# Mutating a minibinder against a Nostocales putative restriction endonuclease domain-containing protein

Target sequence: MIAIPQKNPKMTVQEYMAWEPQQDIRYEYVNGKIFAMTGGTIPHNDIALNLYTALRPHLRSRGCRVKVSDVKVQVTPNSPYYYPDLIVSCDPQDLKAHKFIQYPRIIVEVLSRGTSARDRGEKLSDYSDGATNQAENKTVQRI

Starting minibinder: MIRVAFYNDDDEPTLYDLDGDLTEAIEFVIEREDEFDDGTAELYDSDGERLARLRFRRRRRRR

Co-folded model of the target and the binder:
């Protein structure tokens, strides 16, 4: 999925939650700003479905549910709210959830580059408040 | 080849080079998720382009 920034006044979480269901498309929410989601590409969709197919049997046996596409995640109550490509939740409260996943165990974001990725802006990088540093000179282990 | 970088809290990342495809690399990461309480894994191709990102949330605490 591709998020496109919107130039809007800051919106509270409560305003976002009331406003988004009325829209024709989905929006992510980060620190008072909303970002329109556009559809993904066919290759991006294929990757997510292949992951679902490969992962579901193993994760289901552990009491976990795998979600793909169009499922909202609350990272914290205040911000952000995302639509990741794949979500794993093992929490009983999420088994009954209707609106969003609150306790994801694993969030997977598949990034497209090649045929359909050229128009993408920078993905939202704040899943953990800027902890996305790329390390160099770290020990490499091969399997 | 896919390079996996594990970031766990404030520690330096741990790097792995894997021979499989992206799906196999993500499976590798998920199989090791119990080794990390919280953390992020980023996957890169051989050109250094980011292919995927995974975030692990801490399990609910036991009594």
């Amino acid at each position: 999925m591709i998020a496109i920034p919107q130039k809007n006044p800051k919106m509270t979480v409560q305003e976002y939650m009331a406003w988004e269901p009325q829209q024709d498309i989905r929006y992510e929410y980060v620190n008072g700003k909303i970002f329109a989601m556009t559809g993904g590409t066919i290759p991006h969709n294929d990757i997510a479905l292949n992951l679902y197919t490969a992962l579901r049997p193993h994760l289901r046996s552990r009491g976990c549910r795998v979600k793909v596409s169009d499922v909202k995640v609350q990272v914290t109550p205040n911000s952000p709210y995302y639509y990741p490509d794949l979500i794993v939740s093992c929490d009983p409260q999420d088994l009954k959830a209707h609106k969003f996943i609150q306790y994801p165990r694993i969030i997977v974001e598949v990034l497209s580059r090649g045929t359909s990725a050229r128009d993408r802006g920078e993905k939202l990088s704040d899943y953990s408040d800027g902890a996305t540093n790329q390390a160099e000179n770290k020990t490499v282990q091969r399997i | 080849m896919i390079r996996v970088a594990f970031y766990n809290d404030d520690d330096e990342p741990t790097l792995y080079d894997l021979d499989g495809d992206l799906t196999e690399a993500i499976e590798f990461v998920i199989e090791r998720e119990d080794e990390f309480d919280d953390g992020t894994a980023e996957l890169y191709d051989s050109d250094g382009e980011r292919l995927a990102r995974l975030r692990f949330r801490r399990r609910r605490r036991r009594r």

All structures and outcomes below are computed with a structural model, and although plausible, none has been verified by measurement.

## E49D

The first candidate shortens Glu49, a binder loop residue with no steady target contact. If tested, E49D should come out level with the starting design. Asp49 is equally detached, so the shorter acid probably matters little, although the pose shifts and binder Asp34 loses its salt bridge to target Arg105.

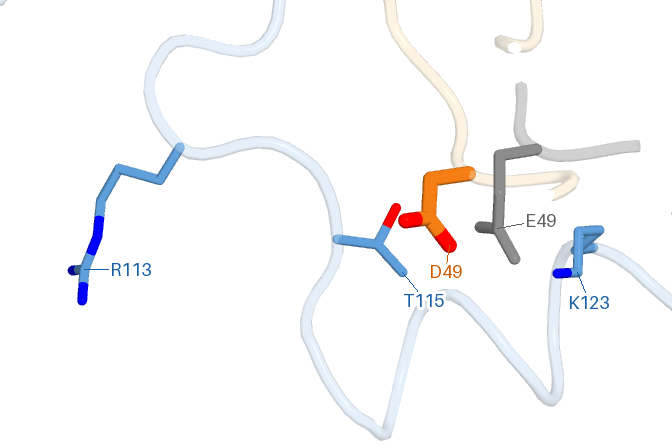
E49D near target Arg113, Thr115 and Lys123, with the old side chain gray, the new one orange and target residues blue. In every panel, a dashed line is a polar contact in that particular model; the text counts only contacts that most of the models share.

## R53Q

Binder Arg53, in strand 4, forms a backbone hydrogen bond with target Glu109. When R53Q is introduced, the predicted complex is about as tight as before. Gln53 keeps that bond, which needs no particular side chain, and packs against target Leu124. The positive charge appears dispensable.

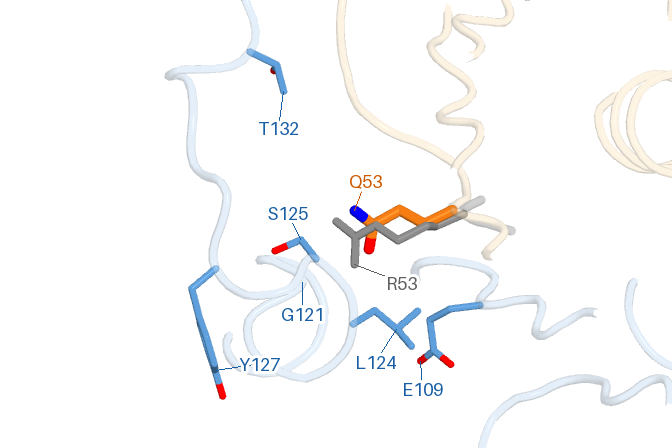
R53Q with target Glu109, Leu124 and Tyr127.

## R57F

Further along strand 4, binder Arg57 pairs its backbone with that of target Arg105. The binder with R57F is a stronger predicted hit and becomes the working design. Phe57 preserves the pairing and packs against target Pro104, Arg105 and Ile107. The ring probably covers nonpolar surface that arginine leaves unused, while removing a positive charge beside Arg105. The gain comes despite a shifted pose that costs binder Asp34 its salt bridge to that residue.

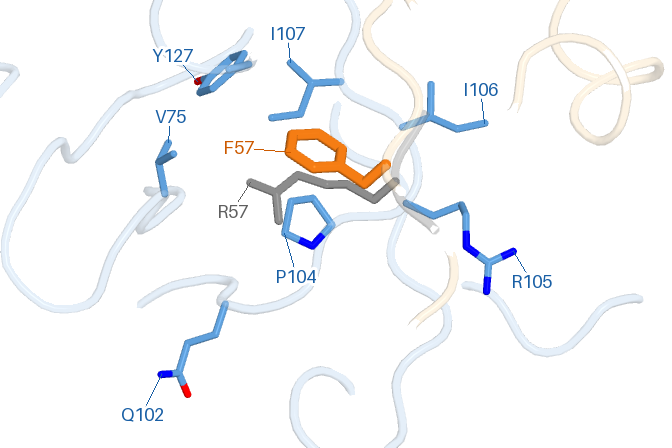
R57F with target Pro104, Arg105 and Ile107.

## Y7K

Tyr7, in binder strand 1, has no lasting contact with the target. If Y7K goes ahead, the working design is expected to be matched as a binder. Lys7 also finds no partner. The pose moves and binder Leu22 meets target Ile47, among other new contacts, without evident benefit.

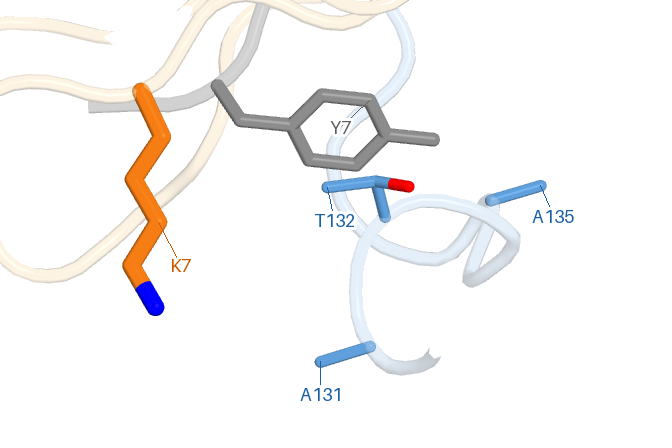
Y7K near target Ala131, Thr132 and Ala135.

## T23M

Thr23, in binder helix 1, rests against target Leu51. Relative to the working design, T23M does essentially nothing to predicted binding. Met23 lies against target Ala54 instead, so the longer side chain seems to trade one nonpolar contact for another.

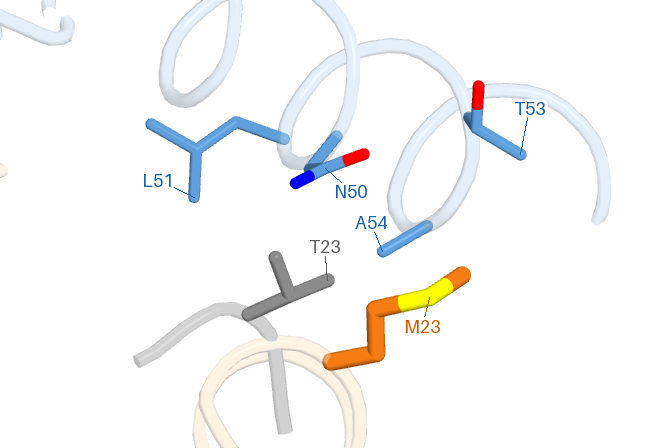
T23M with target Asn50, Leu51 and Ala54.

## R3Q

Binder Arg3, in strand 1, does not consistently reach the target. R3Q should prove level with the working design if tested. Gln3 stays out of contact too, and a backbone hydrogen bond gained between binder Phe57 and target Arg105 brings no clear advantage.

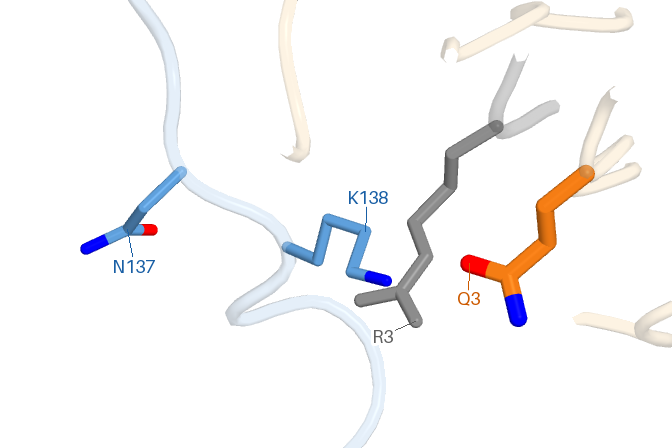
R3Q near target Asn137 and Lys138.

## L54Y

Binder Leu54, in strand 4, packs against target Val108. With L54Y introduced, the complex is predicted to be far weaker. The model cannot place this binder with confidence, so there are no new contacts to interpret. A plausible inference is that the bulky, polar-tipped ring does not fit where the binder and target strands meet.

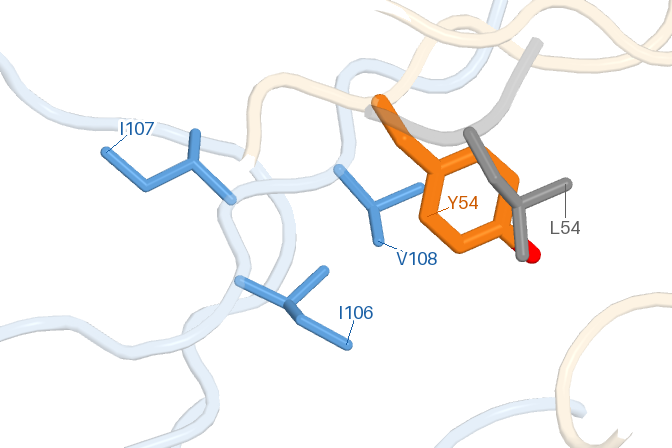
L54Y with target Ile106, Ile107 and Val108.

## F57L

This candidate returns to binder Phe57, whose ring lies against target Pro104, Arg105 and Ile107. The F57L binder is a weaker predicted hit than the working design, so phenylalanine stays. Leu57 retains the backbone bond and the Pro104 contact but no longer packs on Arg105 or Ile107. The pose shifts, and binder Ile30 leaves target Ile106. Nonpolar character alone seems insufficient here, and the breadth of the ring probably matters.

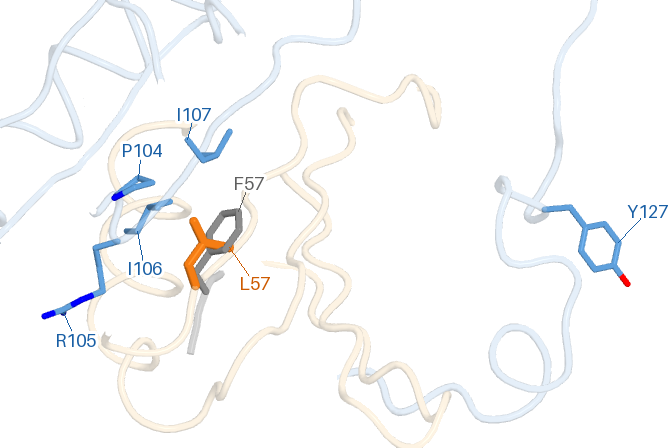
F57L with target Pro104, Arg105 and Ile107.

## F56L

The neighboring binder residue, Phe56, sits against target Ile106. Should F56L go ahead, it is predicted to match the working design. Leu56 makes the same contact, suggesting that this position can use a nonpolar side chain without an aromatic ring.

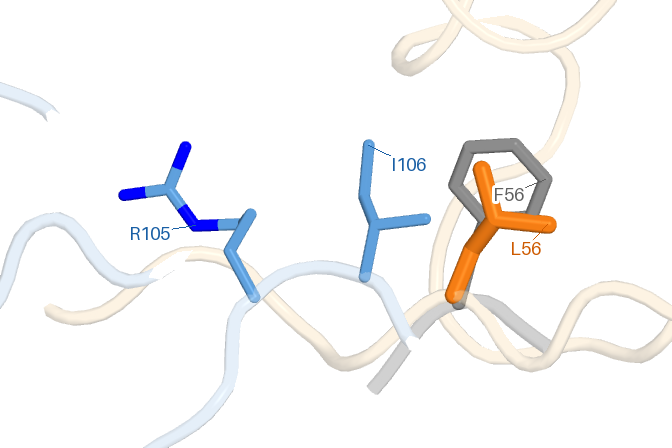
F56L with target Arg105 and Ile106.

## R53D

In the working design, binder Arg53 bonds to the backbone of target Glu109 and also packs on Leu124. Reversing its charge with R53D leaves computed binding essentially unchanged. Asp53 loses the packing but keeps the backbone bond. That an acid is tolerated beside Glu109 suggests that charge counts for little here.

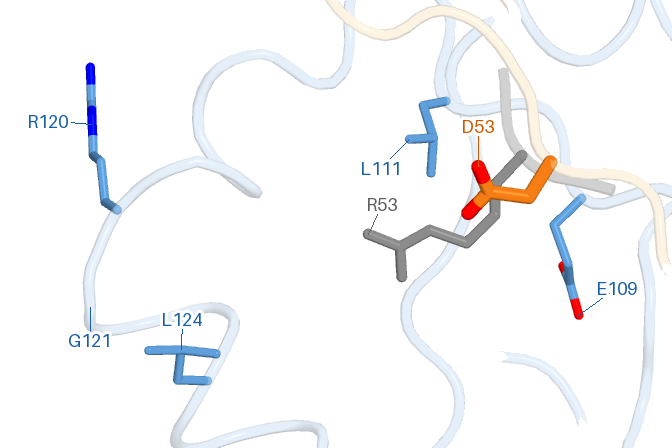
R53D with target Glu109, Leu111 and Leu124.

## R53L

The next mutation puts a nonpolar side chain in place of the same Arg53, beside target Glu109 and Leu124. If tested, R53L should finish level with the working design. Leu53 keeps only the backbone bond, the feature shared with arginine, glutamine and aspartate, which probably explains their similar results.

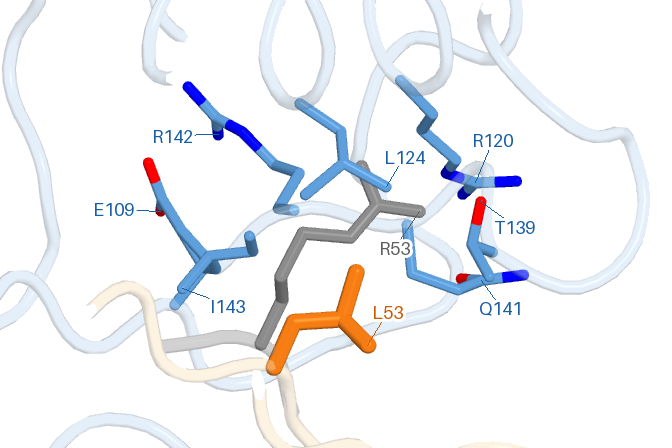
R53L with target Glu109, Arg120 and Leu124.

## L18Y

Leu18, in binder strand 2, touches Ile143 at the target's C-terminus. When L18Y is introduced, the modelled complex is no different in strength. Tyr18 has no steady partner, while binder Phe57 reaches target Val75 in the shifted pose. The terminal contact appears expendable.

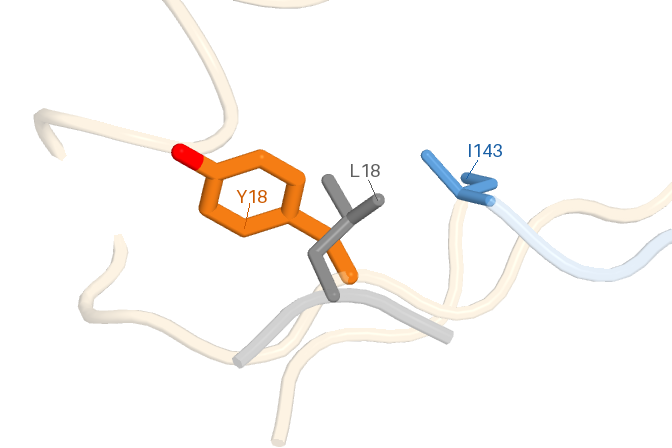
L18Y with target Ile143.

## R60Q

Arg60, in the binder's tail, only grazes target Tyr103 in the working design. The binder with R60Q is predicted to be a comparable hit. Gln60 loses even that contact, which was probably too slight to matter.

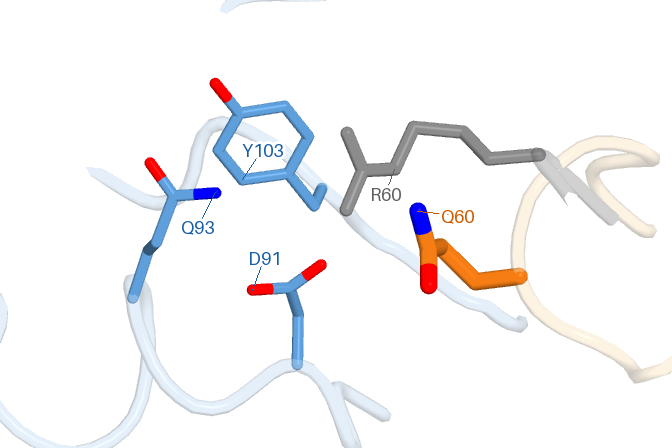
R60Q near target Asp91, Gln93 and Tyr103.

## E31R

Glu31, in binder helix 1, makes no stable contact with the target. If E31R goes ahead, the working design is expected to be outperformed, and this candidate replaces it. Arg31 hydrogen-bonds to the backbone of target Ala54 and packs against Leu55 and His58. Arginine probably suits this target helix because its long stem can lie on nonpolar surface while its tip donates a hydrogen bond, as a charged glutamate cannot. The pose also shifts, giving binder Phe57 further contacts with target Val75 and Arg105.

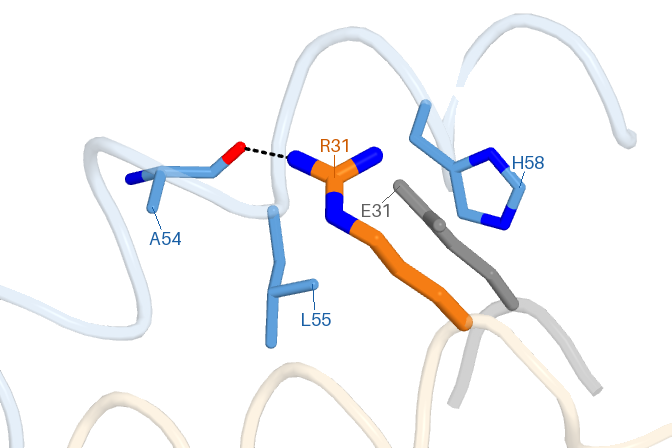
E31R with target Ala54, Leu55 and His58.

## R53Y and L54V

This candidate changes adjacent residues of binder strand 4. In the current working design, Arg53 forms both a backbone bond and a salt bridge with target Glu109, while Leu54 packs on target Ile106 and Val108. Together, R53Y and L54V improve predicted binding, and both are carried forward.

Tyr53 gives up the salt bridge but keeps the backbone bond, packs against target Glu109, Leu111, Leu124 and Tyr127, and hydrogen-bonds to the backbone of Leu124. Val54 retains the Val108 contact. As the pose shifts, binder Asp37 and Arg50 gain hydrogen bonds to target Arg105 and Arg120 respectively, and contacts with the target's C-terminal stretch fall away.

The ring may cover surface that the other residues tried at 53 cannot, and valine, being compact and well suited to strands, may fit where tyrosine at 54 apparently does not. Neither mutation is tried alone, so the credit belongs to the pair.

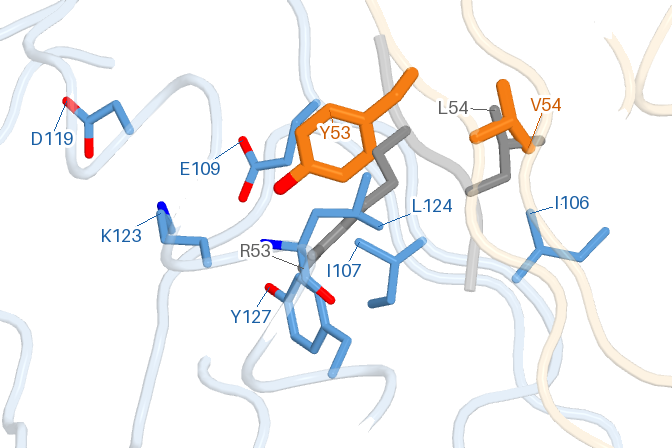
R53Y and L54V with target Ile106, Glu109, Leu124 and Tyr127.

## D9P

Asp9 lies in a binder loop without a steady target partner. If tested, D9P should come out even with the working design. Pro9 makes no contact either, and the loop seems to accommodate the more rigid residue.

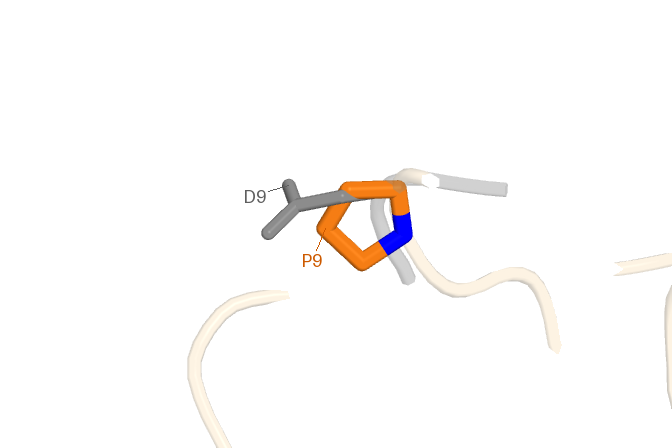
D9P, with no target residue close enough to be drawn.

## D38P

Asp38, in the loop after binder helix 1, likewise lacks a steady contact. Introducing D38P leaves the predicted complex about as tight, and the mutation is not kept. Pro38 remains detached, while binder Glu33 and Asp37 lose backbone hydrogen bonds to target Arg105 and Glu33 packs on target Arg62. The contacts do not clearly explain why those losses cost so little.

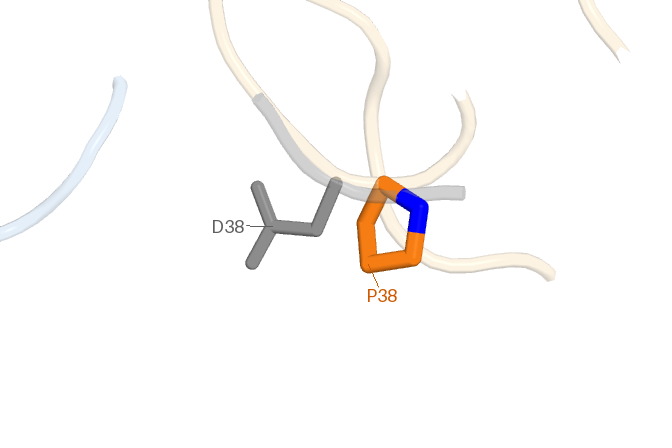
D38P, with no target residue near enough to show.

## The resulting design

The best design carries E31R, R53Y, L54V and R57F. It is predicted to bind far better than the starting minibinder, with a confidently modelled interface.

Final sequence: MIRVAFYNDDDEPTLYDLDGDLTEAIEFVIRREDEFDDGTAELYDSDGERLAYVRFFRRRRRR

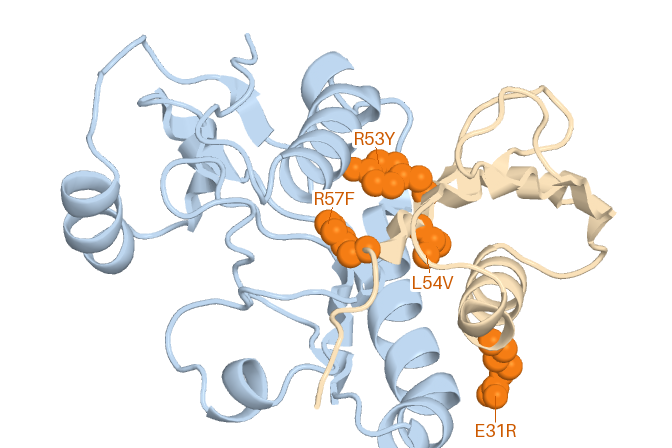
The whole final complex, with the target pale blue, the binder pale orange and side chains that differ from the start as orange spheres.

## What the target wants from a binder

The predictions favor a binder strand that pairs with the target's strand, joining binder positions 51, 53, 55 and 57 through the backbone to target Leu111, Glu109, Ile107 and Arg105. At 57 they favor a broad aromatic side chain over Pro104, Arg105 and Ile107. Position 53 tolerates varied chemistry, but the best design has tyrosine there, reaching target Leu124 and Tyr127, together with a compact valine at 54 against Val108. At 56, either phenylalanine or leucine serves against target Ile106.

The binder's helix supplies the other main surface. Its Ile26 and Ile30 give nonpolar cover to target Leu51, Leu55, Leu59, Ile106 and Val108, and position 31 favors a long hydrogen-bond donor, arginine, beside target Ala54 and Leu55. Binder Glu33 and Asp34 form salt bridges with target Arg62, and Glu33 also with Arg105, although neither these acids nor the isoleucines are tested by mutation.

The predictions argue most strongly against a bulky residue such as tyrosine at binder position 54, and also against replacing the ring at 57 with leucine or arginine. Mutations that neither make nor disturb a substantial contact, as at 3, 7, 9, 18, 49 and 60, offer little expected gain.